Researcher: The starting design is a nanobody against an AprI/Inh family metalloprotease inhibitor from the Pseudomonas chlororaphis group.

Target: MTPHTLSCKTATWLLATLTIFYGALTMASSLRLADPSELVGHWQLQQAADPANGCTLDLLQNAALGDGAECLSKWIGEAAVGWFPEPDGIAITGREGSKVIFFSRQKDGLYEARLKSDGLIVLQRAAN

Nanobody: EVQLVESGGGLVQAGGSLRLSCVASGIAIGDYAMAWYRQPPGNERDWVATIWGDKTFYADSVKGRFTVSRDNAKNTLYLQMNSLEPEDTATYYCWDSYANIWGQGTLVTVSS

The predicted pose of the binder on its target:
């Protein structure tokens, strides 16, 4: 084996490795952070068990929850008072400002979360 | 206009099976939650089963006996009901979460 052959194989490996790392570094996650104005308004809040007996949940411009906050609070077992957008989701906050549940974006206008019981709940824009 | 039409109800002996269908029009079913409910005679409407995307959920009283499914190409929700009991006697309703609408119902009667 000649020193020239080893140098070629080593250089090829390094270039391929750098290309992979550079490509991975430039393919940053395309997490979507919604503007609050896109999320403000009336949503339908439903559980997978008995989804027809859900609530309207109001996301207010001042980052508070409006109508439906008591409904959500009952389901999660702790106070739900506020909200804010996060990458690929909506965080719900409690009285102390901590995140109490996170709704993951499935698509525009459709978000999902899991209760402590592992029950699925969904937040979605209504048809009207 | 969105409409849901249930079919497949009827009289069946205890231990028998039925398959209910709910045909949707005016929407394409798919990602939205759809559910089956039932109203026994003289009682309130009770939740039976939900399908949400590829996930399914069942009331405890029907787990292992009922299967909810859908065929997006036919725009149809199904409820396969096996090992039917007289307590399963009810009018069965399809519900759609997107439009928040109900079908007209289909009567299932299970005789002992």
């Amino acid at each position: 084996m000649t020193p020239h052959t080893l140098s070629c194989k080593t250089a090829t490996w390094l270039l391929a490795t750098l290309t992979i790392f550079y490509g991975a570094l430039t393919m940053a996650s395309s997490l979507r952070l919604a503007d609050p104005s896109e999320l403000v308004g009336h949503w339908q809040l439903q559980q997978a068990a008995d989804p027809a007996n859900g609530c309207t949940l109001d996301l207010l411009q001042n980052a508070a929850l409006g109508d439906g906050a008591e409904c959500l609070s009952k389901w999660i077992g702790e106070a739900a008072v506020g909200w804010f957008p996060e990458p690929d989701g909506i965080a719900i906050t409690g009285r102390e400002g901590s995140k109490v549940i996170f709704f993951s974006r499935q698509k525009d206008g459709l978000y999902e979360a899991r209760l402590k019981s592992d029950g699925l709940i969904v937040l979605q824009r209504a048809a009207n | 206009e969105v409409q849901l039409v249930e079919s497949g109800g009827g009289l069946v002996q205890a231990g028998g099976s039925l398959r209910l269908s709910c045909v949707a029009s005016g929407i394409a079913i798919g990602d939205y939650a759809m559910a089956w409910y039932r109203q026994p005679p003289g009682n309130e409407r009770d939740w039976v089963a939900t399908i949400w995307g590829d996930k399914t959920f069942y009331a405890d009283s029907v787990k292992g006996r009922f299967t909810v499914s859908r065929d997006n190409a036919k725009n149809t929700l199904y409820l396969q009901m096996n090992s039917l009991e007289p307590e399963d006697t009810a009018t069965y309703y399809c519900w759609d979460s997107y439009a928040n609408i109900w079908g007209q119902g289909t009567l299932v009667t299970v005789s002992s």

Numbering is sequential along each chain. How does the binder sit?

Modeller: Its framework residues Tyr37, Trp47 and Trp102, with Ala35, Thr50 and Trp95, cradle the target loop from Ala48 to Ala52. The binder's Trp52 and Phe57 cover a nonpolar patch formed by target Ala48, Leu120 and Val122, while its Asp31 and Lys55 form salt bridges with target Lys107 and Glu112. All structures and effects on binding here are computational predictions, not measurements.

Researcher: Take the starting design as the template. What does threonine 50 to glycine, in CDR2, do?

Modeller: The calculation strongly disfavors it. Thr50 hydrogen-bonds to the backbone of target Ala48 and rests against Pro51. Glycine has no side chain for either job, and the binder adopts a different pose, with Gly50 grazing target Phe84. The threonine probably helps locate the binder on the loop.

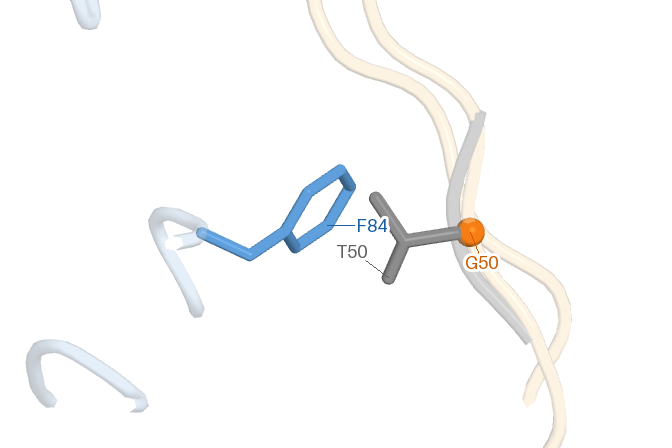
Threonine 50 to glycine near target Phe84, with the old binder overlaid on the new pose, the old side chain gray, the new residue orange and the target blue. These views use one predicted model apiece and draw its polar contacts as dashes; a bond that most other predictions lack is treated as absent in the text.

Researcher: And aspartate 31 to tyrosine in CDR1, with tyrosine 98 to phenylalanine in CDR3?

Modeller: The calculation is indifferent to the pair. Tyr31 gives up the salt bridge to target Lys107, Phe98 only brushes target Ala127, and the binder's Thr50 slips off Pro51. That salt bridge seems dispensable here.

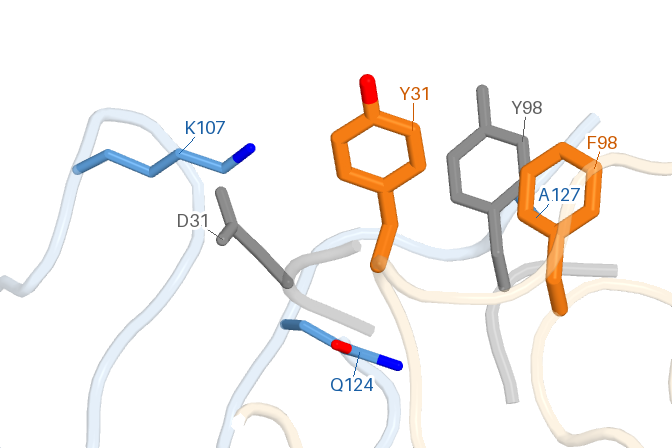
Aspartate 31 to tyrosine and tyrosine 98 to phenylalanine, with target Lys107, Gln124 and Ala127.

Researcher: What about alanine 99 to glutamine, in CDR3?

Modeller: It is neither favored nor disfavored. Neither side chain makes a lasting contact with the target, and although Thr50 again leaves target Pro51, there is no evident cost.

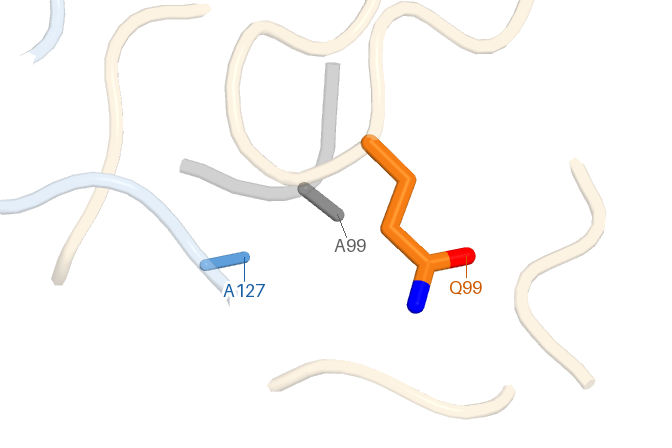
Alanine 99 to glutamine, with target Ala127.

Researcher: Tyrosine 98 to glutamine on its own?

Modeller: This mutant comes out level with the template. Contact with target Ala127 fades, while the binder's Tyr32 settles against target Gln124. An aromatic ring appears unnecessary at 98.

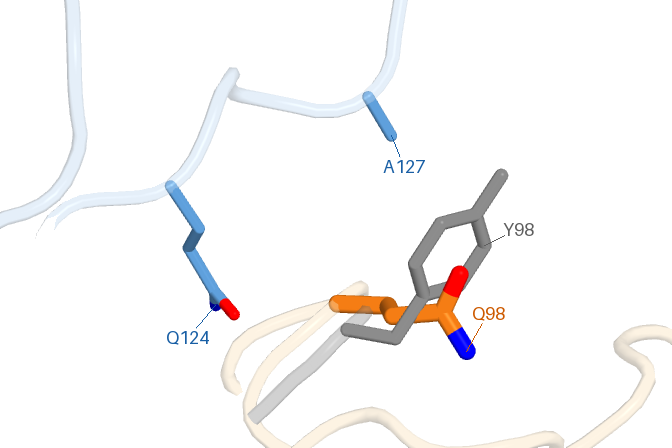
Tyrosine 98 to glutamine, with target Gln124 and Ala127.

Researcher: How does phenylalanine 57 to aspartate, in CDR2, fare?

Modeller: It is favored by the calculation and becomes the template. Phe57 lies against target Ala48 and Leu120, whereas Asp57 just skims Ala48 and Ala49. The gains are elsewhere: the binder's Ala33 backbone hydrogen-bonds to target Gln124, Trp52 trades contact with Gln46 for a hydrogen bond to Glu112, and Lys55 lies closer along Glu112. The new charge, the smaller size or both may help the binder settle.

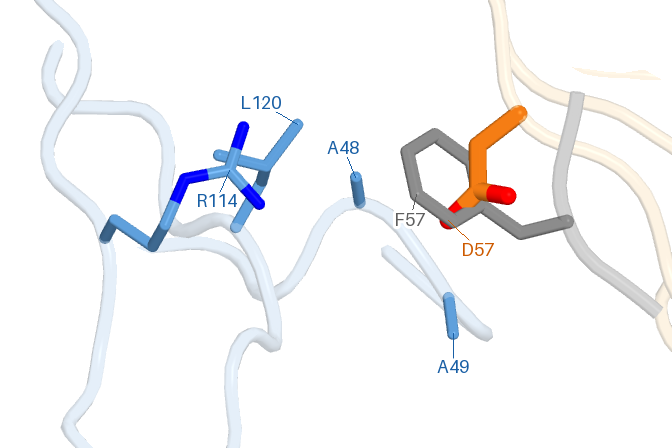
Phenylalanine 57 to aspartate, with target Ala48, Ala49, Arg114 and Leu120.

Researcher: Suppose aspartate 31 to glutamine is combined with lysine 55 to histidine, in CDR2.

Modeller: That pair is heavily disfavored. Gln31 hardly reaches target Lys107, and His55 keeps only a hydrogen bond to target Glu112, so both salt bridges go. The Ala33 backbone bond to target Gln124 goes too. Losing both charge pairs may be too much, but neither substitution can be blamed alone.

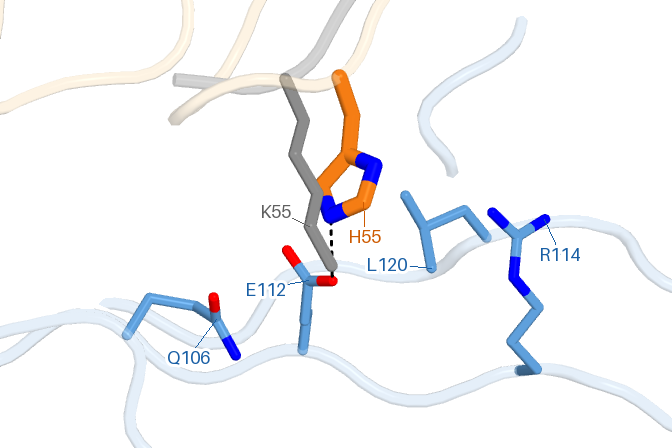
Lysine 55 to histidine, with target Gln106, Glu112, Arg114 and Leu120.

Researcher: What happens with serine 97 to threonine, in CDR3?

Modeller: The calculation disfavors it. Ser97 hydrogen-bonds to target Gln124 and, through its backbone, to Gln44. Thr97 keeps the first bond, loses the second and leans on target Pro51, which Thr50 no longer touches. The extra methyl group probably crowds a snug site.

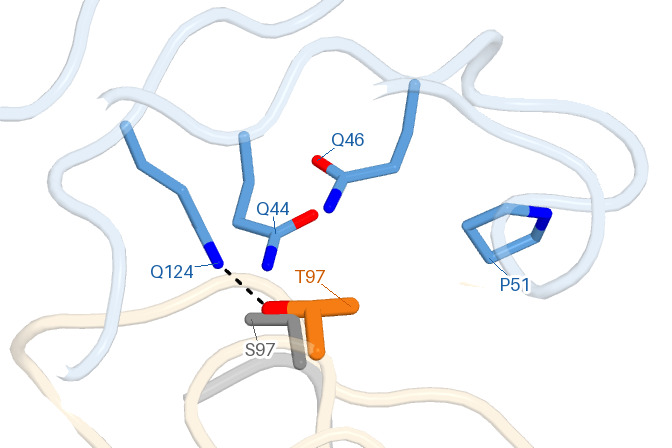
Serine 97 to threonine, with target Gln44, Gln46, Pro51 and Gln124.

Researcher: And threonine 50 to tyrosine?

Modeller: It is disfavored by a wide margin. The binder cannot be placed reliably, so its new contacts are unknown. A large ring plausibly has no room where threonine meets target Ala48 and Pro51. Together with glycine, this suggests the site needs a small side chain that can hydrogen-bond.

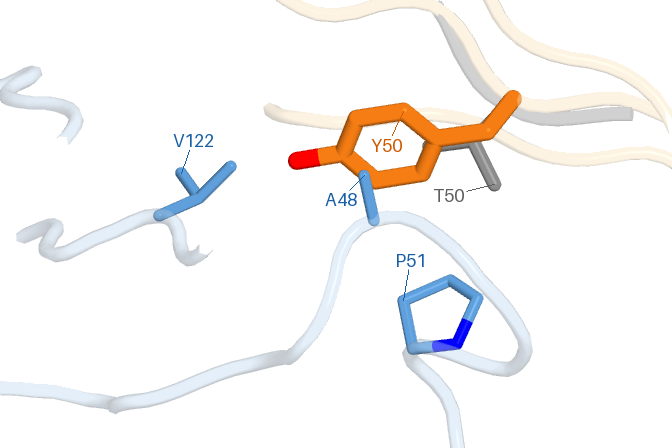
Threonine 50 to tyrosine, overlaid on the template's pose, with target Ala48, Pro51 and Val122.

Researcher: Also in CDR2, what of tryptophan 52 to leucine?

Modeller: This one is disfavored. Trp52 spans target Ala48, Leu120 and Val122 and hydrogen-bonds to Glu112. Leucine touches Leu110, Glu112 and Val122 instead, with no hydrogen bond, and the binder's Ala33 loses its bond to Gln124. Leucine seems a poor match for the broad ring and its NH donor.

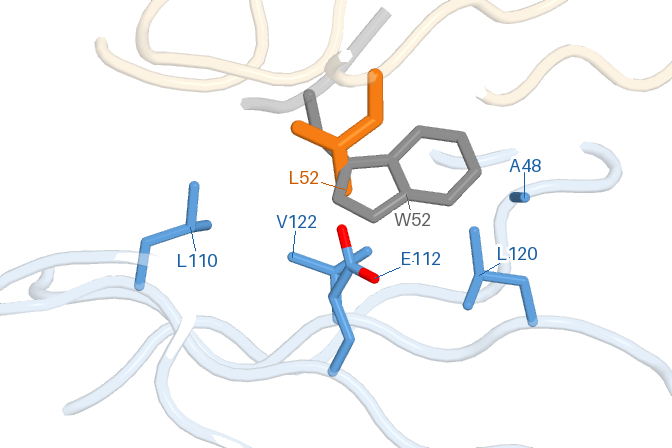
Tryptophan 52 to leucine, with target Ala48, Leu110, Glu112, Leu120 and Val122.

Researcher: Then tryptophan 52 to phenylalanine, with threonine 56 to lysine?

Modeller: The calculation disfavors the combination. Phe52 covers the same nonpolar residues as tryptophan but cannot hydrogen-bond to target Glu112. Position 56 stays clear of the target before and after, so the change at 52 is the likelier cause, though it is not isolated.

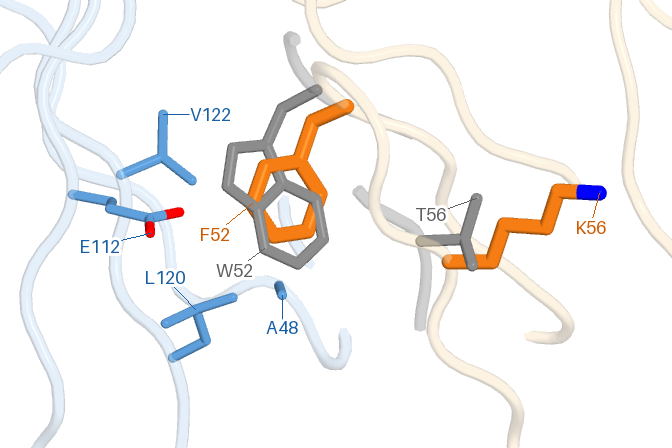
Tryptophan 52 to phenylalanine and threonine 56 to lysine, with target Ala48, Glu112, Leu120 and Val122.

Researcher: What does alanine 33 to aspartate do in CDR1?

Modeller: It is sharply disfavored. The backbone bond to target Gln124 disappears, as does the one from binder Ser97 to Gln44. Asp33 sits loosely by target Gln46, Val122 and Gln124, where a charge would probably shed water without finding a positive partner.

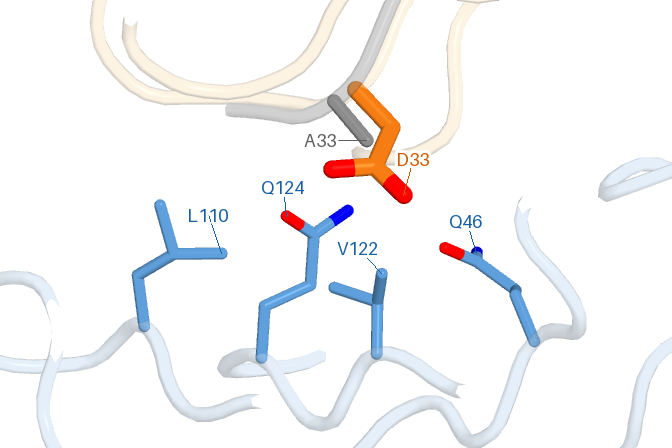
Alanine 33 to aspartate, with target Gln46, Leu110, Val122 and Gln124.

Researcher: And alanine 33 to proline?

Modeller: The calculation favors it, making this mutant the template. Proline also gives up the backbone bond to target Gln124, and it lightly touches Gln46, Leu110, Val122 and Gln124. Meanwhile the binder's Asp31 closes against target Lys107, and Tyr32 against Leu110. A compact, nonpolar ring may suit this spot and hold CDR1 in a useful shape.

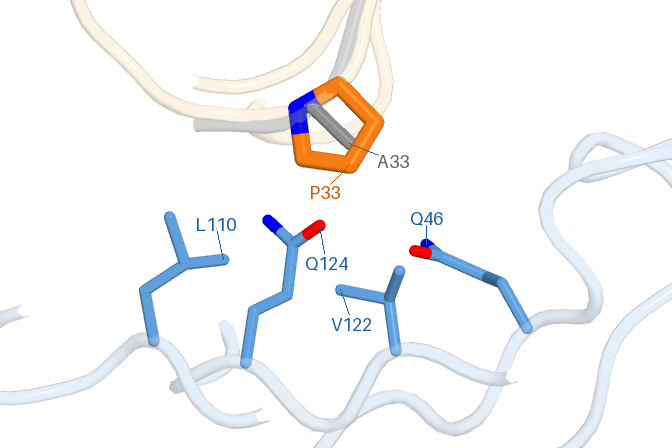
Alanine 33 to proline, with target Gln46, Leu110, Val122 and Gln124.

Researcher: How about tyrosine 98 to histidine?

Modeller: The calculation shows no real preference. Histidine rests on target Ala127 as tyrosine does, and the binder's Tyr32 lets go of target Leu110 without apparent penalty.

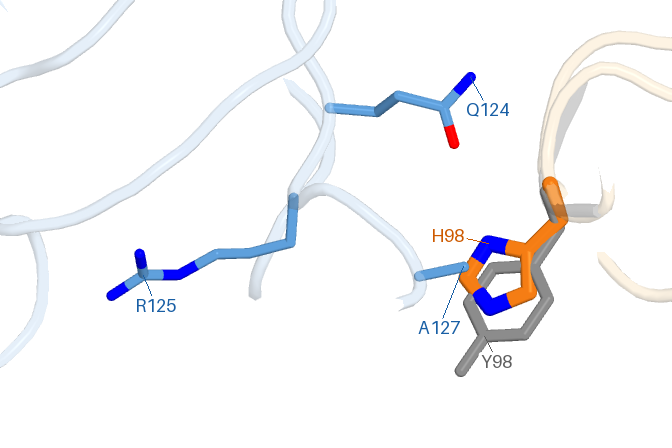
Tyrosine 98 to histidine, with target Gln124, Arg125 and Ala127.

Researcher: Aspartate 31 to glutamate?

Modeller: The result is essentially a tie. The longer acid still lies against target Lys107 but forms no salt bridge, and the binder's Tyr98 gains a backbone-to-backbone hydrogen bond with target Ala127. Again, the salt bridge from 31 looks optional.

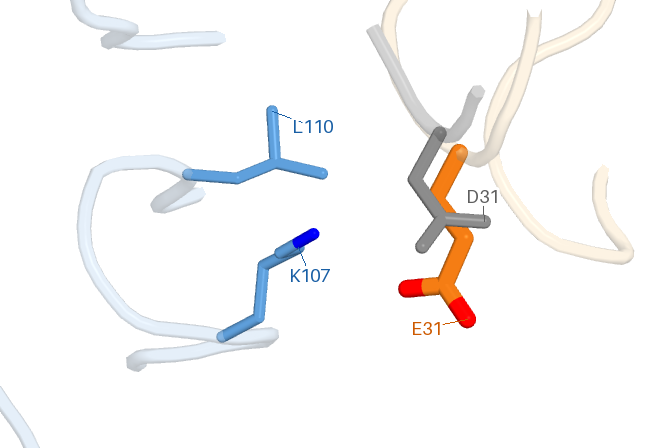
Aspartate 31 to glutamate, with target Lys107 and Leu110.

Researcher: What about lysine 55 to glycine, with tyrosine 98 to tryptophan?

Modeller: Together they are neutral in the calculation. Target Glu112 loses its salt bridge from 55 and its hydrogen bond from Trp52. However, Trp98 stretches along target Arg125, Ala126 and Ala127, bonding backbone to backbone with the last, and the binder's Asp57 moves against Ala48. Gains may offset losses, or the Glu112 bonds may matter less than they appear to.

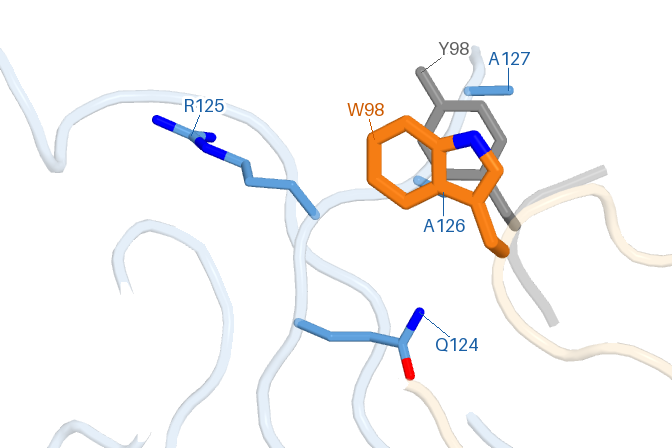
Tyrosine 98 to tryptophan, with target Gln124, Arg125, Ala126 and Ala127.

Researcher: Consider tyrosine 32 to aspartate in CDR1, with tryptophan 95 to methionine in CDR3.

Modeller: The calculation weighs heavily against this mutant. Tyr32 covers target Leu110 and Gln124, while aspartate scarcely meets Gln124. Met95 keeps target Ala52 but loses Pro51. The binder's Tyr98 moves onto Gln124, but Ser97 loses its bond there and Thr50 leaves Pro51. Removing both rings likely loosens the fit, though their shares cannot be separated.

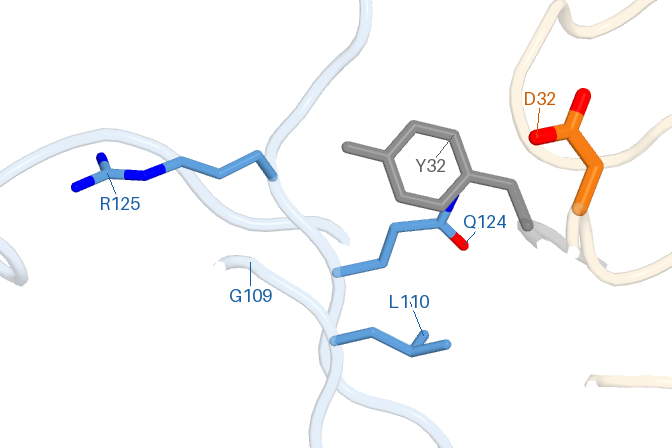
Tyrosine 32 to aspartate, with target Gly109, Leu110, Gln124 and Arg125.

Researcher: And proline 33 to asparagine, with tryptophan 52 to methionine?

Modeller: These are strongly disfavored. Asn33 stays loosely near target Gln46, Val122 and Gln124. Met52 keeps the nonpolar contacts but lacks the hydrogen bond to Glu112. The binder's Tyr32 lifts off target Leu110 and Gln124, and Lys55 lies less closely against Glu112. Either substitution could contribute, given the results for aspartate at 33 and leucine at 52.

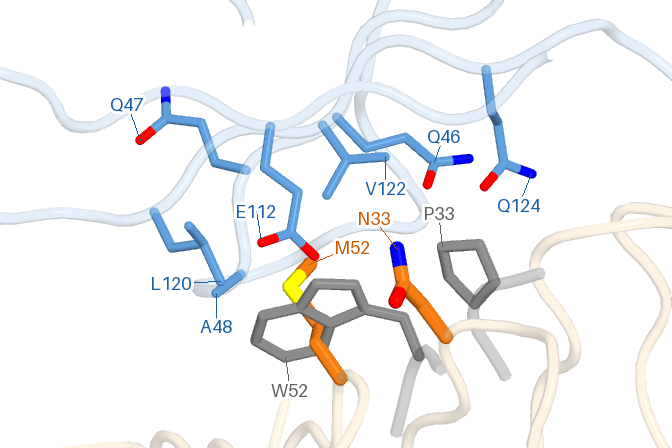
Proline 33 to asparagine and tryptophan 52 to methionine, with target Gln46, Ala48, Glu112, Leu120, Val122 and Gln124.

Researcher: In CDR3, what comes of tyrosine 98 to glutamate with asparagine 100 to lysine?

Modeller: The pair is favored by the calculation and carries forward as the template. Glu98 makes only glancing contact with target Gln44, Gln124 and Ala127, but Lys100 lies against Gln44, where asparagine has no stable contact. The binder's Trp47 now touches target Ala48 and hydrogen-bonds to its backbone, and Asp54 replaces Asp31 in the salt bridge to Lys107. This suggests a small reseating of the binder, which neither substitution can claim alone.

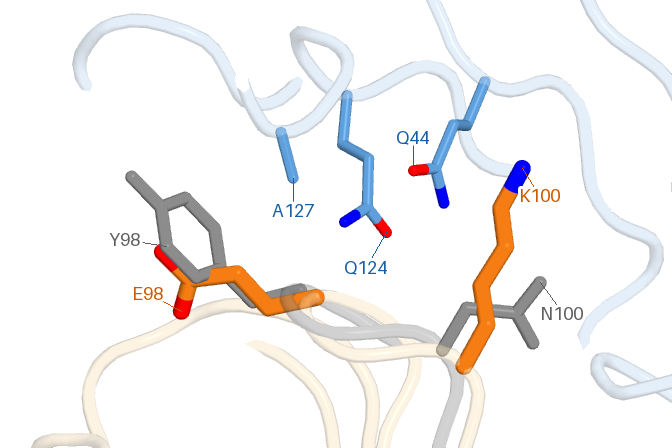
Tyrosine 98 to glutamate and asparagine 100 to lysine, with target Gln44, Gln124 and Ala127.

Researcher: What does aspartate 57 to asparagine do?

Modeller: It is greatly disfavored. Both residues just skim target Ala48 and Ala49, and the salt bridge to target Lys107 returns from the binder's Asp54 to Asp31. The local contacts do not explain so large a drop. Since aspartate also beats phenylalanine, its negative charge probably matters, perhaps through attraction to nearby target Arg114.

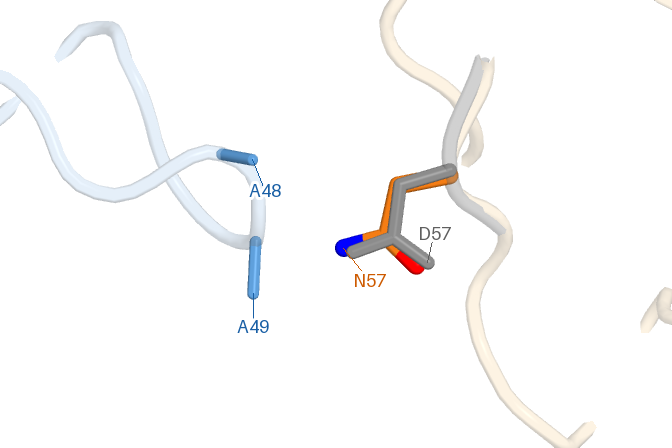
Aspartate 57 to asparagine, with target Ala48 and Ala49.

Researcher: Which design comes out best overall?

Modeller: The one combining alanine 33 to proline, phenylalanine 57 to aspartate, tyrosine 98 to glutamate and asparagine 100 to lysine. The calculation strongly favors it over the start and models its interface confidently.

Final design: EVQLVESGGGLVQAGGSLRLSCVASGIAIGDYPMAWYRQPPGNERDWVATIWGDKTDYADSVKGRFTVSRDNAKNTLYLQMNSLEPEDTATYYCWDSEAKIWGQGTLVTVSS

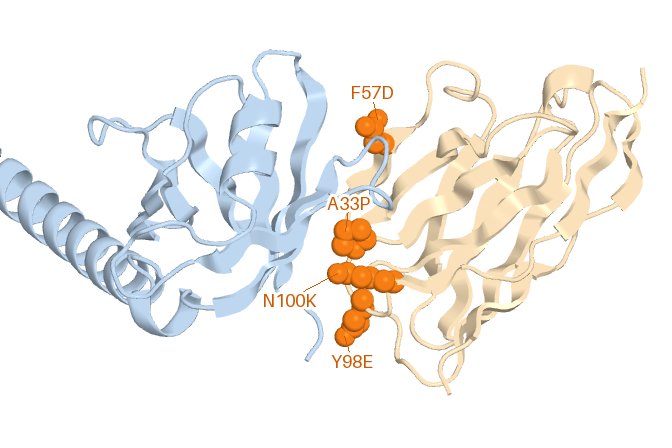
The final complex, with the target pale blue, the binder pale orange and the side chains that differ from the start as orange spheres.

Researcher: So what does this target want from a binder?

Modeller: The predictions favor a close fit around the target loop from Ala48 to Ala52. The binder's aromatic Tyr37, Trp47, Trp95 and Trp102 line that site, though only Trp95 is varied, and never alone. Position 50 suits the small, hydrogen-bonding threonine, and 52 suits tryptophan, reaching across target Leu120 and Val122 to Glu112.

Around target Gln124 and Gln44, they favor compact proline at binder position 33 and serine at 97, with Tyr32 alongside and the Glu98 and Lys100 pair. Position 57 does best with a negative charge, despite little direct contact. Binder Asp54 and Lys55 complement target Lys107 and Glu112, although individual salt bridges appear negotiable, and positions 31, 98 and 99 tolerate change.

The predictions argue against glycine or a bulky ring at 50, smaller replacements for Trp52, aspartate and perhaps asparagine at 33, branching at 97, neutralizing Asp57, and removing Tyr32 and Trp95 together.